# Shaping a nanobody to a helix, loop and strand surface

A protein surface that mixes charged side chains, nonpolar patches and exposed backbone poses a double problem. A binder must cover the nonpolar parts closely while supplying partners for the polar groups it takes away from water. Here the surface belongs to a putative HTH-type transcriptional regulator from unclassified Candidatus Omnitrophota, and the binder is a 114-residue nanobody.

Target sequence: MSKPSIDPRILERAAKTLKALAHPDRLRIVEELRSRERAVGELTEKLGLAQAIVSKHLAQLKRAGVLESRTDANFRYYSLANPRGMEILNCIKKSCPGGK

Starting nanobody: DVQLQESGGGLVQAGGSLRLSCAASGSISSFYMVGWWRQAPGKEREFVARILNNGYILLADSVKGRFTISIDSAENTLALQMNRLKPEDTAVYYCFAFDSDSYWGQGTQVTVSS

Computed backbone of the complex, before any changes:
Amino acid sequence: MSKPSIDPRILERAAKTLKALAHPDRLRIVEELRSRERAVGELTEKLGLAQAIVSKHLAQLKRAGVLESRTDANFRYYSLANPRGMEILNCIKKSCPGGK
Amino acid sequence: DVQLQESGGGLVQAGGSLRLSCAASGSISSFYMVGWWRQAPGKEREFVARILNNGYILLADSVKGRFTISIDSAENTLALQMNRLKPEDTAVYYCFAFDSDSYWGQGTQVTVSS
Repeated sequence: MSKPSIDPRILERAAKTLKALAHPDRLRIVEELRSRERAVGELTEKLGLAQAIVSKHLAQLKRAGVLESRTDANFRYYSLANPRGMEILNCIKKSCPGGK
Repeated sequence: DVQLQESGGGLVQAGGSLRLSCAASGSISSFYMVGWWRQAPGKEREFVARILNNGYILLADSVKGRFTISIDSAENTLALQMNRLKPEDTAVYYCFAFDSDSYWGQGTQVTVSS
């Protein structure tokens, strides 16, 4: 039998994540969530974009598993679901995995 | 540098329970995010659960209702209580911590027999 290759489902999930991060505003959102969760209003203020635009970006990031959301006291908060998205961003910022 | 050490893995029959612990060299509560990933043989590492520094918990759909994640501040440990274990839960379980960079433990084997 042939040598194992990368599971196509792994490739599909990786591509989904990369596609979700392939936008400057979505990368900026991930950066703003690096150390804490933020309410949607805070993100719109920091990005200087209309709430409808930011909400679309947040939905795309959540659907791809990069972000998660919760509601508290009528505010919706977004946070990193896990470190994977930030690890990709860090790799881009510092060159590939062989860098610091 | 942060060091993480898992313990509590082992062999258990389907339907049984295990409790994993992760000790950290630094304060666990100082990280933005702490949690657990797992990797079954021949599969990619997959997310299990995490807690943010504000106490907010996220569990993978596959473990909701069966696994509980918690921090014991007095012991400075992260715990994963795993109930109603299934053979599909067999994996090496990794503790992780994140505060701008990721830190990983060496892993502990959990084997669930049918």

All structures and effects described here are model-based predictions, and none has been tested in the laboratory. Residues are numbered sequentially along each chain, not by an antibody scheme. Each round introduces mutations into the parent, the best design up to that point, and compares the result with it.

## The target's strands and the patch around Pro83

Round 1 combines Y56R and L58V, and predicted affinity declines from that of the parent. In the parent's CDR2, Tyr56 hydrogen-bonds to the backbone of target Ser69 and lies against Arg70, while the binder's Leu58 touches target Glu68 and Ala81. The variant has no reliable binding pose. An arginine placed beside target Arg70 may be repelled, and valine may be too short to replace leucine, but the two effects cannot be separated.

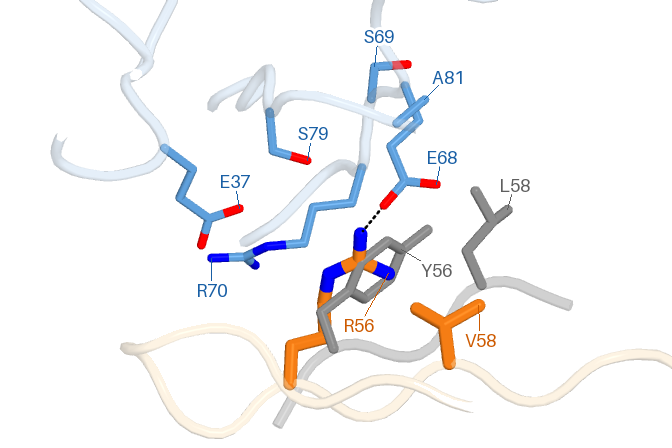
Y56R and L58V near target Glu68, Ser69, Arg70 and Ala81, with old side chains in gray, new ones in orange and target residues in blue. These views use one predicted model apiece and draw its polar contacts as dashes; some don't hold up in repeat predictions, and the text doesn't count them.

If the binder is given F98A and S102D in round 2, it will likely bind the target less well. In CDR3, Phe98 covers target Leu80, Pro83 and Met86, and the binder's Ser102 hydrogen-bonds to target Glu87. No dependable pose emerges for the variant. Alanine plausibly leaves the nonpolar patch uncovered, while aspartate would bring one carboxylate up against another.

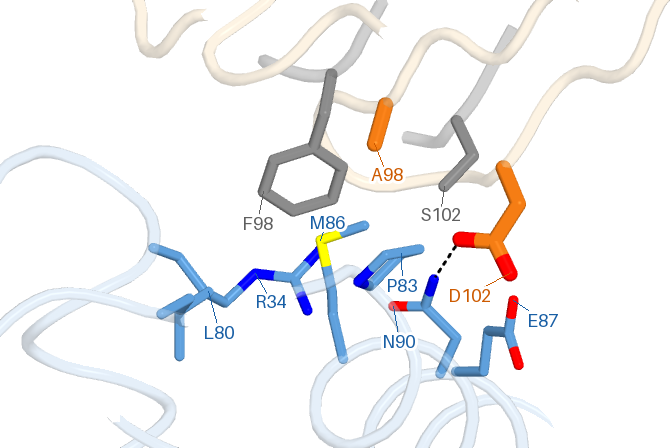
F98A and S102D beside target Leu80, Pro83, Met86 and Glu87.

In round 3, the effect of M33F and F98V is a predicted improvement in target engagement. Phe33 in CDR1 keeps methionine's contacts with target Leu80 and Asn82 and adds Pro83. The binder's Val98 gives up target Leu80 but still touches Pro83 and Met86. Nearby, binder Tyr32 gains hydrogen bonds to the backbone of target Leu33 and Leu80, and binder Leu52 meets target Ser79. Moving the ring from position 98 to 33 may let CDR1 sit more closely, although neither mutation can claim the gain alone. Both are carried forward.

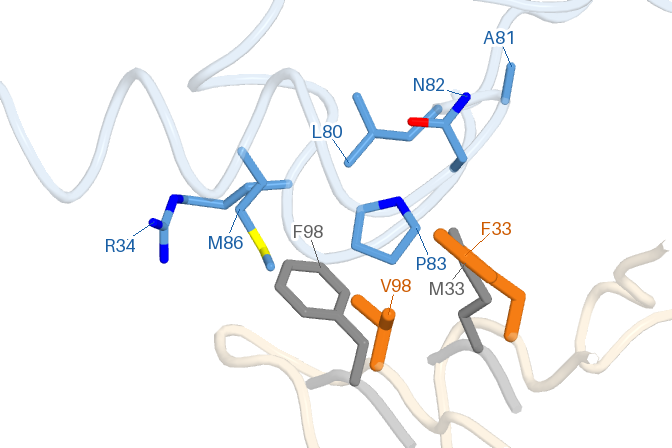
M33F and F98V with target Leu80, Asn82, Pro83 and Met86.

## The Arg34 loop and its neighbors

Round 4 concerns Y32E and S100T, with which modelled binding worsens sharply. The parent's Tyr32 makes its two hydrogen bonds while resting on target Leu33, Arg34, Ser35, Arg36, Ser79 and Leu80. The backbone of binder Ser100 bonds to target Arg34. The variant cannot be placed with confidence. Glutamate might seem suited to a loop with two arginines, but it lacks the broad ring and donor hydroxyl of tyrosine. Threonine's added branch may also contribute.

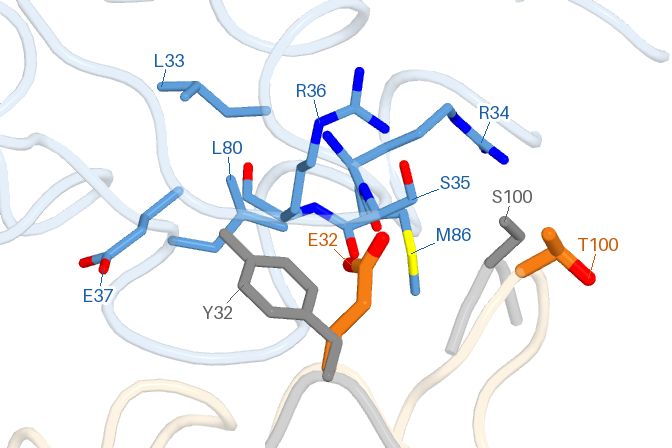
Y32E and S100T, laid onto the earlier design's pose, near target Leu33, Arg34, Ser35, Arg36 and Leu80.

Against the parent, L52R, D99G and S100R are predicted to leave a far poorer binder in round 5. The model finds no convincing pose. The mutations replace the leucine that rests on target Ser79, an aspartate that only grazes target Arg34 and Ser35, and the serine whose backbone binds that arginine. Together they add three units of positive charge, which may suit this arginine-bearing surface badly. Glycine could also loosen CDR3.

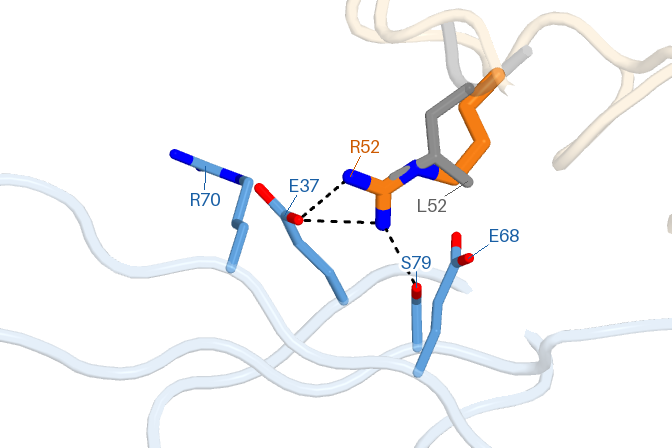
L52R among target Glu37, Glu68, Arg70 and Ser79.

With L58F and S102R in place in round 6, the binder is expected to underperform the parent. Its Arg102 trades serine's hydrogen bond for a salt bridge to target Glu87 and also touches Pro83. Its Phe58 keeps target Glu68 but loses Ala81. Elsewhere, binder Glu44 gains a salt bridge to target Arg9, and binder Asn53 bonds to the backbone of target Ser35. However, binder Phe33, Trp37 and Glu44 lose their packing against target Pro83, Asn82 and Ile10, respectively. The new polar contacts apparently do not repay the poorer fit.

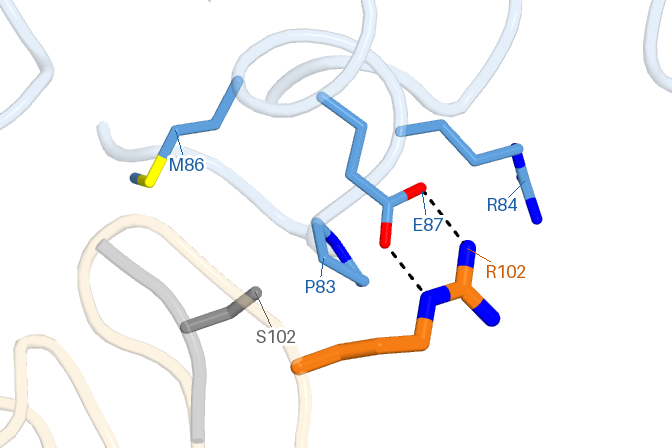
S102R with target Pro83, Arg84, Met86 and Glu87.

Round 7 pairs L52S with D101F, and predicted affinity falls steeply. No trustworthy pose remains. Serine offers less surface than leucine for packing against target Ser79. The parent's Asp101 only brushes target Met86 and Asn90, so the contacts say little about its role, though a large nonpolar ring might be hard to accommodate there.

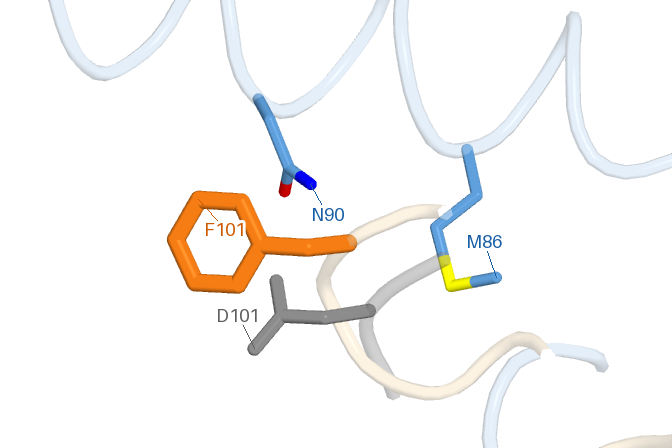
D101F beside target Met86 and Asn90.

Given Y32H, R50P and N54M in round 8, the nanobody will probably bind far more weakly. The parent's Arg50 hydrogen-bonds to target Ser79 and to the backbone of Leu80 and Ala81, and its Asn54 bonds to target Glu37. The variant's placement is uncertain. Proline and methionine cannot donate these side-chain bonds, and histidine has less reach than Tyr32, so any of the three could be responsible.

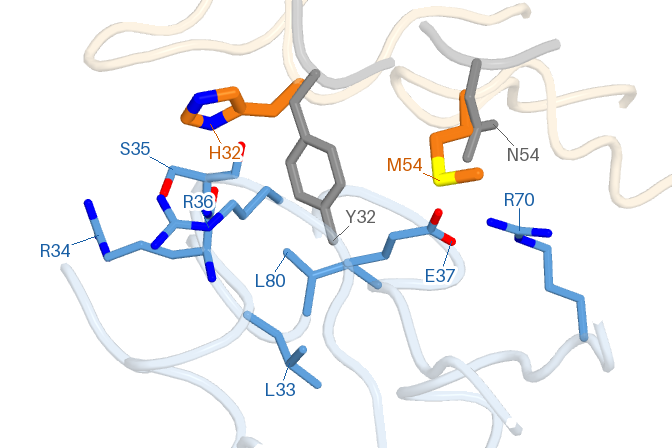
Y32H and N54M, laid onto the earlier design's pose, near target Leu33, Arg34, Glu37 and Leu80.

In round 9, Y56S and S100E greatly reduce computed target engagement. The model again settles on no firm pose. Serine removes the ring that lies against target Arg70. Glutamate at binder position 100 could in principle pair with target Arg34, but the parent's bond there comes from the backbone, and a complementary charge helps only if the geometry allows it.

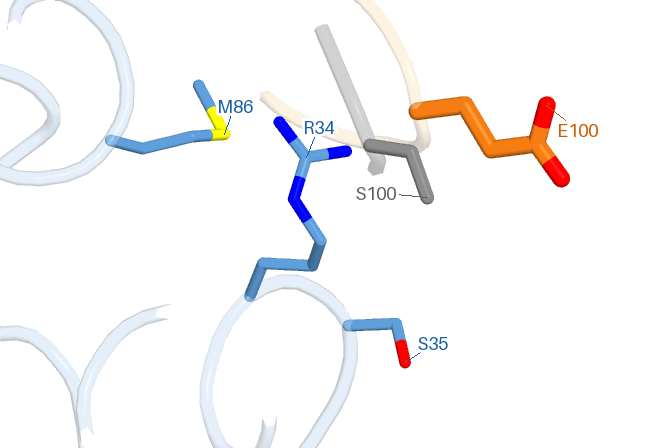
S100E, laid onto the earlier design's pose, near target Arg34, Ser35 and Met86.

The mutations of round 10 are R50I and D99Y, and binding is predicted to worsen greatly. No pose can be relied on. Isoleucine cannot reproduce the three hydrogen bonds of binder Arg50 to target Ser79, Leu80 and Ala81, which seems the likelier cost. Yet the lightly engaged Asp99 of the binder may help shape CDR3, so its replacement cannot be dismissed.

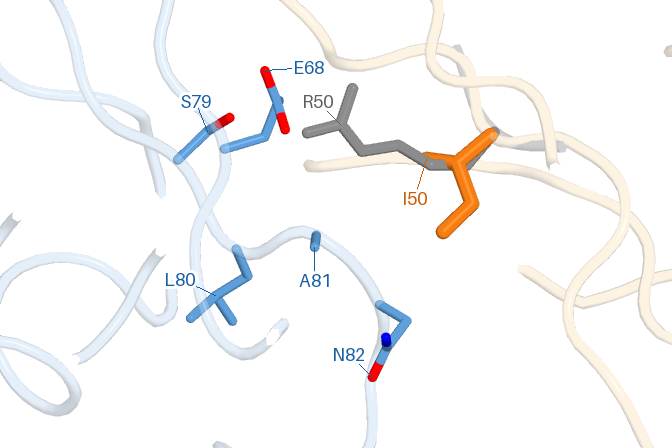
R50I, laid onto the earlier design's pose, near target Ser79, Leu80 and Ala81.

## Where CDR3 meets the loop and the helix

Relative to the parent, V98L and S100K are expected to make a poorer binder in round 11. Its Leu98 touches target Met86 but no longer Pro83, and the backbone bond from position 100 switches from target Arg34 to Asn90. Binder Asn53 gains a bond to the backbone of target Ser35, but binder Phe33 loses target Leu80 and Pro83, and binder Leu52 loses target Ser79. Leucine may fit less well beside the binder's Phe33, or lysine may push CDR3 away from the target's arginine.

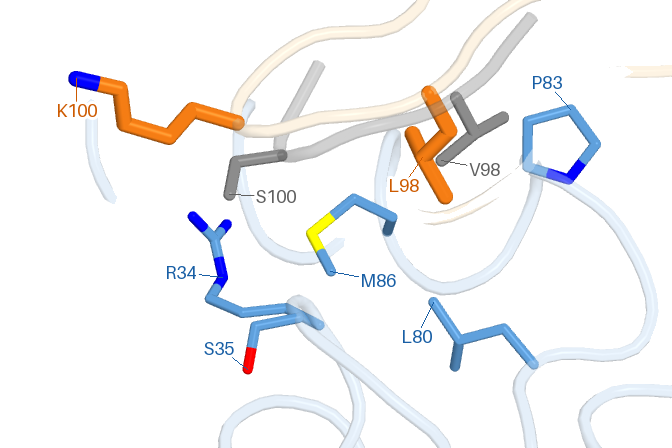
S100K and V98L with target Arg34, Leu80, Pro83 and Met86.

Carrying S100N and D101E in round 12, the binder outperforms the parent in the model. Its Asn100 keeps the backbone bond to target Arg34 and adds a backbone-to-backbone bond, a side-chain bond and packing against the same residue. Its Glu101, longer than aspartate, forms a salt bridge with that arginine. The backbone of binder Arg45 also gains a bond to target Arg84. The gain probably reflects a fuller grip on target Arg34, and both mutations pass to the new parent.

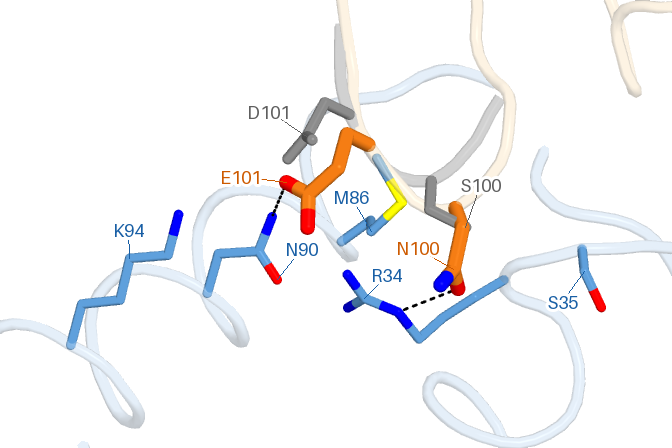
S100N and D101E near target Arg34, Ser35, Met86 and Asn90.

## The CDR1 face and the flanking loops

Round 13 introduces Y32I and F33M, with a large decline in predicted affinity. The variant has no well-defined pose. Isoleucine cannot make the hydrogen bonds from binder Tyr32 to the backbone of target Leu33 and Leu80. Methionine at position 33 gave a usable pose in the starting design, but alongside binder Phe98. With valine there instead, target Leu80, Asn82 and Pro83 may be too thinly covered.

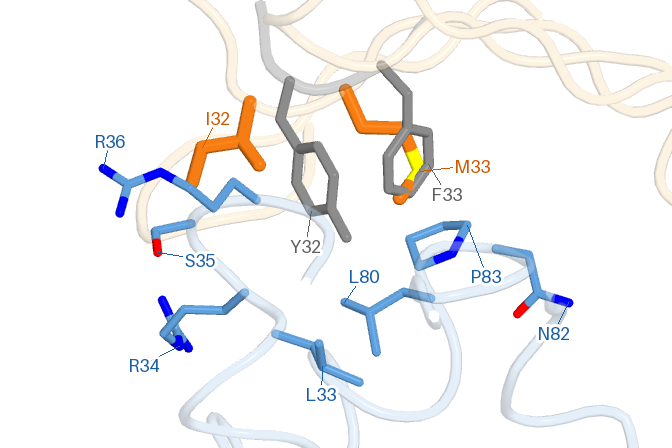
Y32I and F33M with target Leu33, Arg34, Leu80, Asn82 and Pro83.

If F33K and E101N are introduced in round 14, the binder will likely bind much worse. The model cannot dock it convincingly. Lysine would put a charge where the ring rests on target Leu80, Asn82 and Pro83, and neutral asparagine cannot keep the salt bridge to target Arg34. Burying a charge against largely nonpolar surface is a plausible penalty, though it is not tested alone.

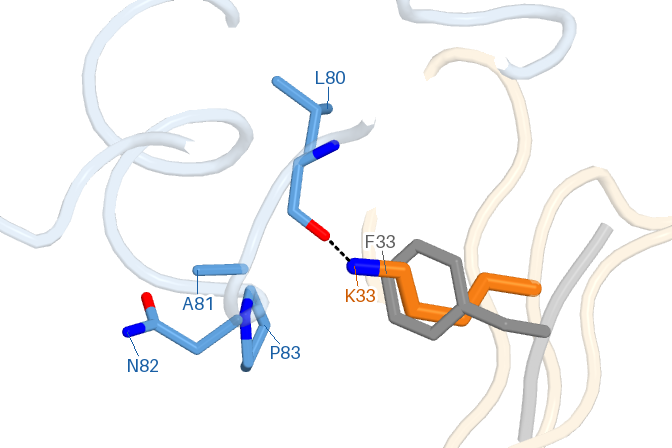
F33K beside target Leu80, Ala81, Asn82 and Pro83.

In round 15, N100E and E101D lower predicted engagement relative to the parent. The binder's Glu100 retains just one backbone bond to target Arg34, and its Asp101 loses the salt bridge and only skims target Met86. Binder Tyr32 loses contact with target Ser79, and the bond from binder Arg45 to target Arg84 disappears. Two adjacent acids apparently hold the target's arginine less well than the amide and acid they replace.

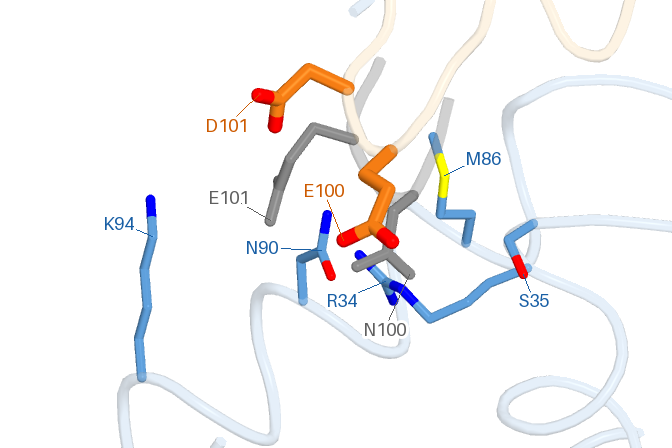
N100E and E101D near target Arg34, Met86 and Asn90.

Round 16 brings together F31I, Y56H and E101D, and modelled binding improves. Binder position 31 has no steady target contact before or after, and its His56 lies against target Arg70 as tyrosine did. Binder Asp101 exchanges the salt bridge to target Arg34 for a hydrogen bond to Asn90, while binder Phe33 loses target Pro83. These contacts do not explain the gain. Because E101D also appeared in round 15, the comparison suggests that losing Asn100 mattered more there. All three mutations are kept.

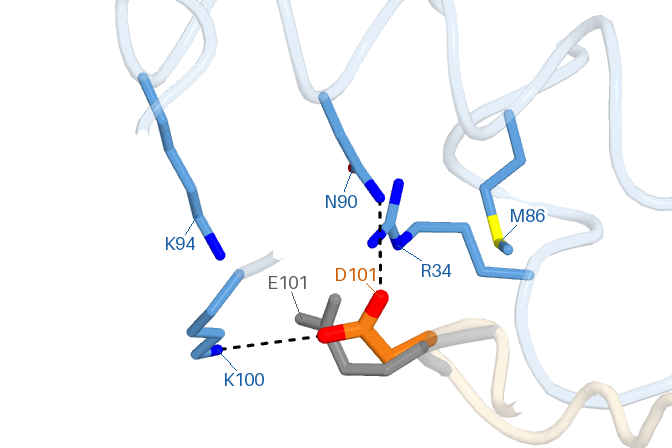
E101D with target Arg34, Met86, Asn90 and Lys94.

Compared with this parent, F33V, F96L and N100E are predicted to yield a much poorer binder in round 17. No credible pose is found. Two rings shrink at once, binder Phe33 over target Leu80 and Asn82, and binder Phe96 over target Pro83. The asparagine that binds target Arg34 goes too. Both thinner packing and fewer hydrogen bonds could contribute.

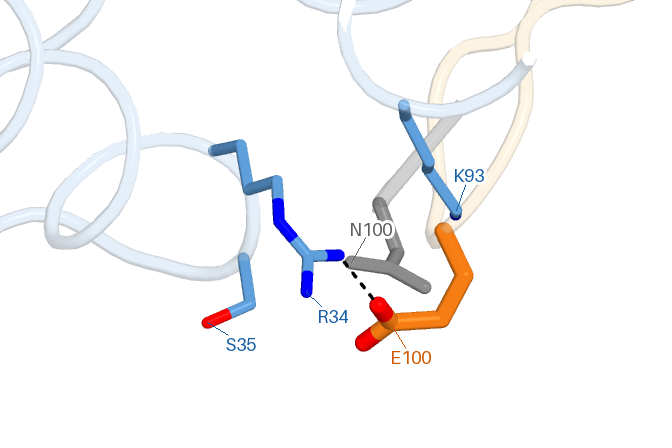
N100E near target Arg34, Ser35 and Lys93.

With Y32H, R50Y and S102Y in round 18, the binder is expected to fall far short of the parent. Its pose is unresolved. Histidine is shorter than the tyrosine that links target Leu33 and Leu80, and one tyrosine hydroxyl is unlikely to replace the three bonds of binder Arg50. A bulky ring at position 102 may also crowd target Glu87. The individual costs remain unknown.

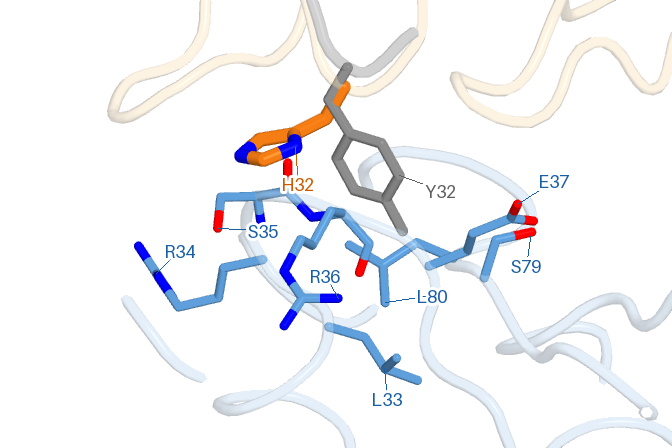
Y32H, laid onto the earlier design's pose, near target Leu33, Arg34, Ser79 and Leu80.

## What the surface asks of a binder

The best design is that of round 16, which differs from the start by F31I, M33F, Y56H, F98V and S100N. It is predicted to bind far better than the starting nanobody, and its modelled interface is confident.

Final nanobody: DVQLQESGGGLVQAGGSLRLSCAASGSISSIYFVGWWRQAPGKEREFVARILNNGHILLADSVKGRFTISIDSAENTLALQMNRLKPEDTAVYYCFAVDNDSYWGQGTQVTVSS

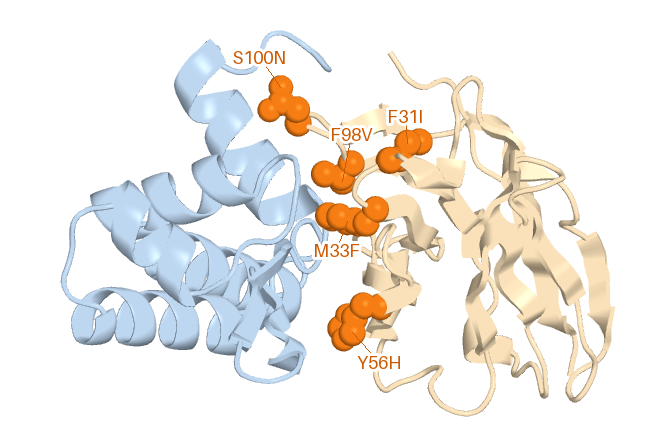
The whole final complex, with the target in pale blue, the binder in pale orange and side chains that differ from the start as orange spheres.

The predictions favor side chains that satisfy the target's exposed backbone. Binder Tyr32 reaches target Leu33 and Leu80, and binder Arg50 engages target Ser79, Leu80 and Ala81. Every variant replacing either fares far worse, though always with other mutations present.

Over target Leu80, Asn82, Pro83 and Met86, the preferred arrangement is an aromatic ring at binder position 33 with a compact valine at 98, supported by Phe96 and the framework's Trp37, Phe47 and Trp104. Along the target's strands, the best design keeps leucines at binder positions 52 and 58 and a ring at 56 against target Arg70.

At the polar rim, the predictions favor a neutral asparagine at binder position 100 for target Arg34, an acid at 101, and a small hydrogen-bonding serine at 102 for target Glu87. Binder Asn54 pairs with target Glu37, and binder Glu44 with target Arg13. The changes to avoid, by the same predictions, are a charge of either sign at position 100, a charged or smaller side chain at 32 or 33, and new salt bridges that come at the expense of close packing.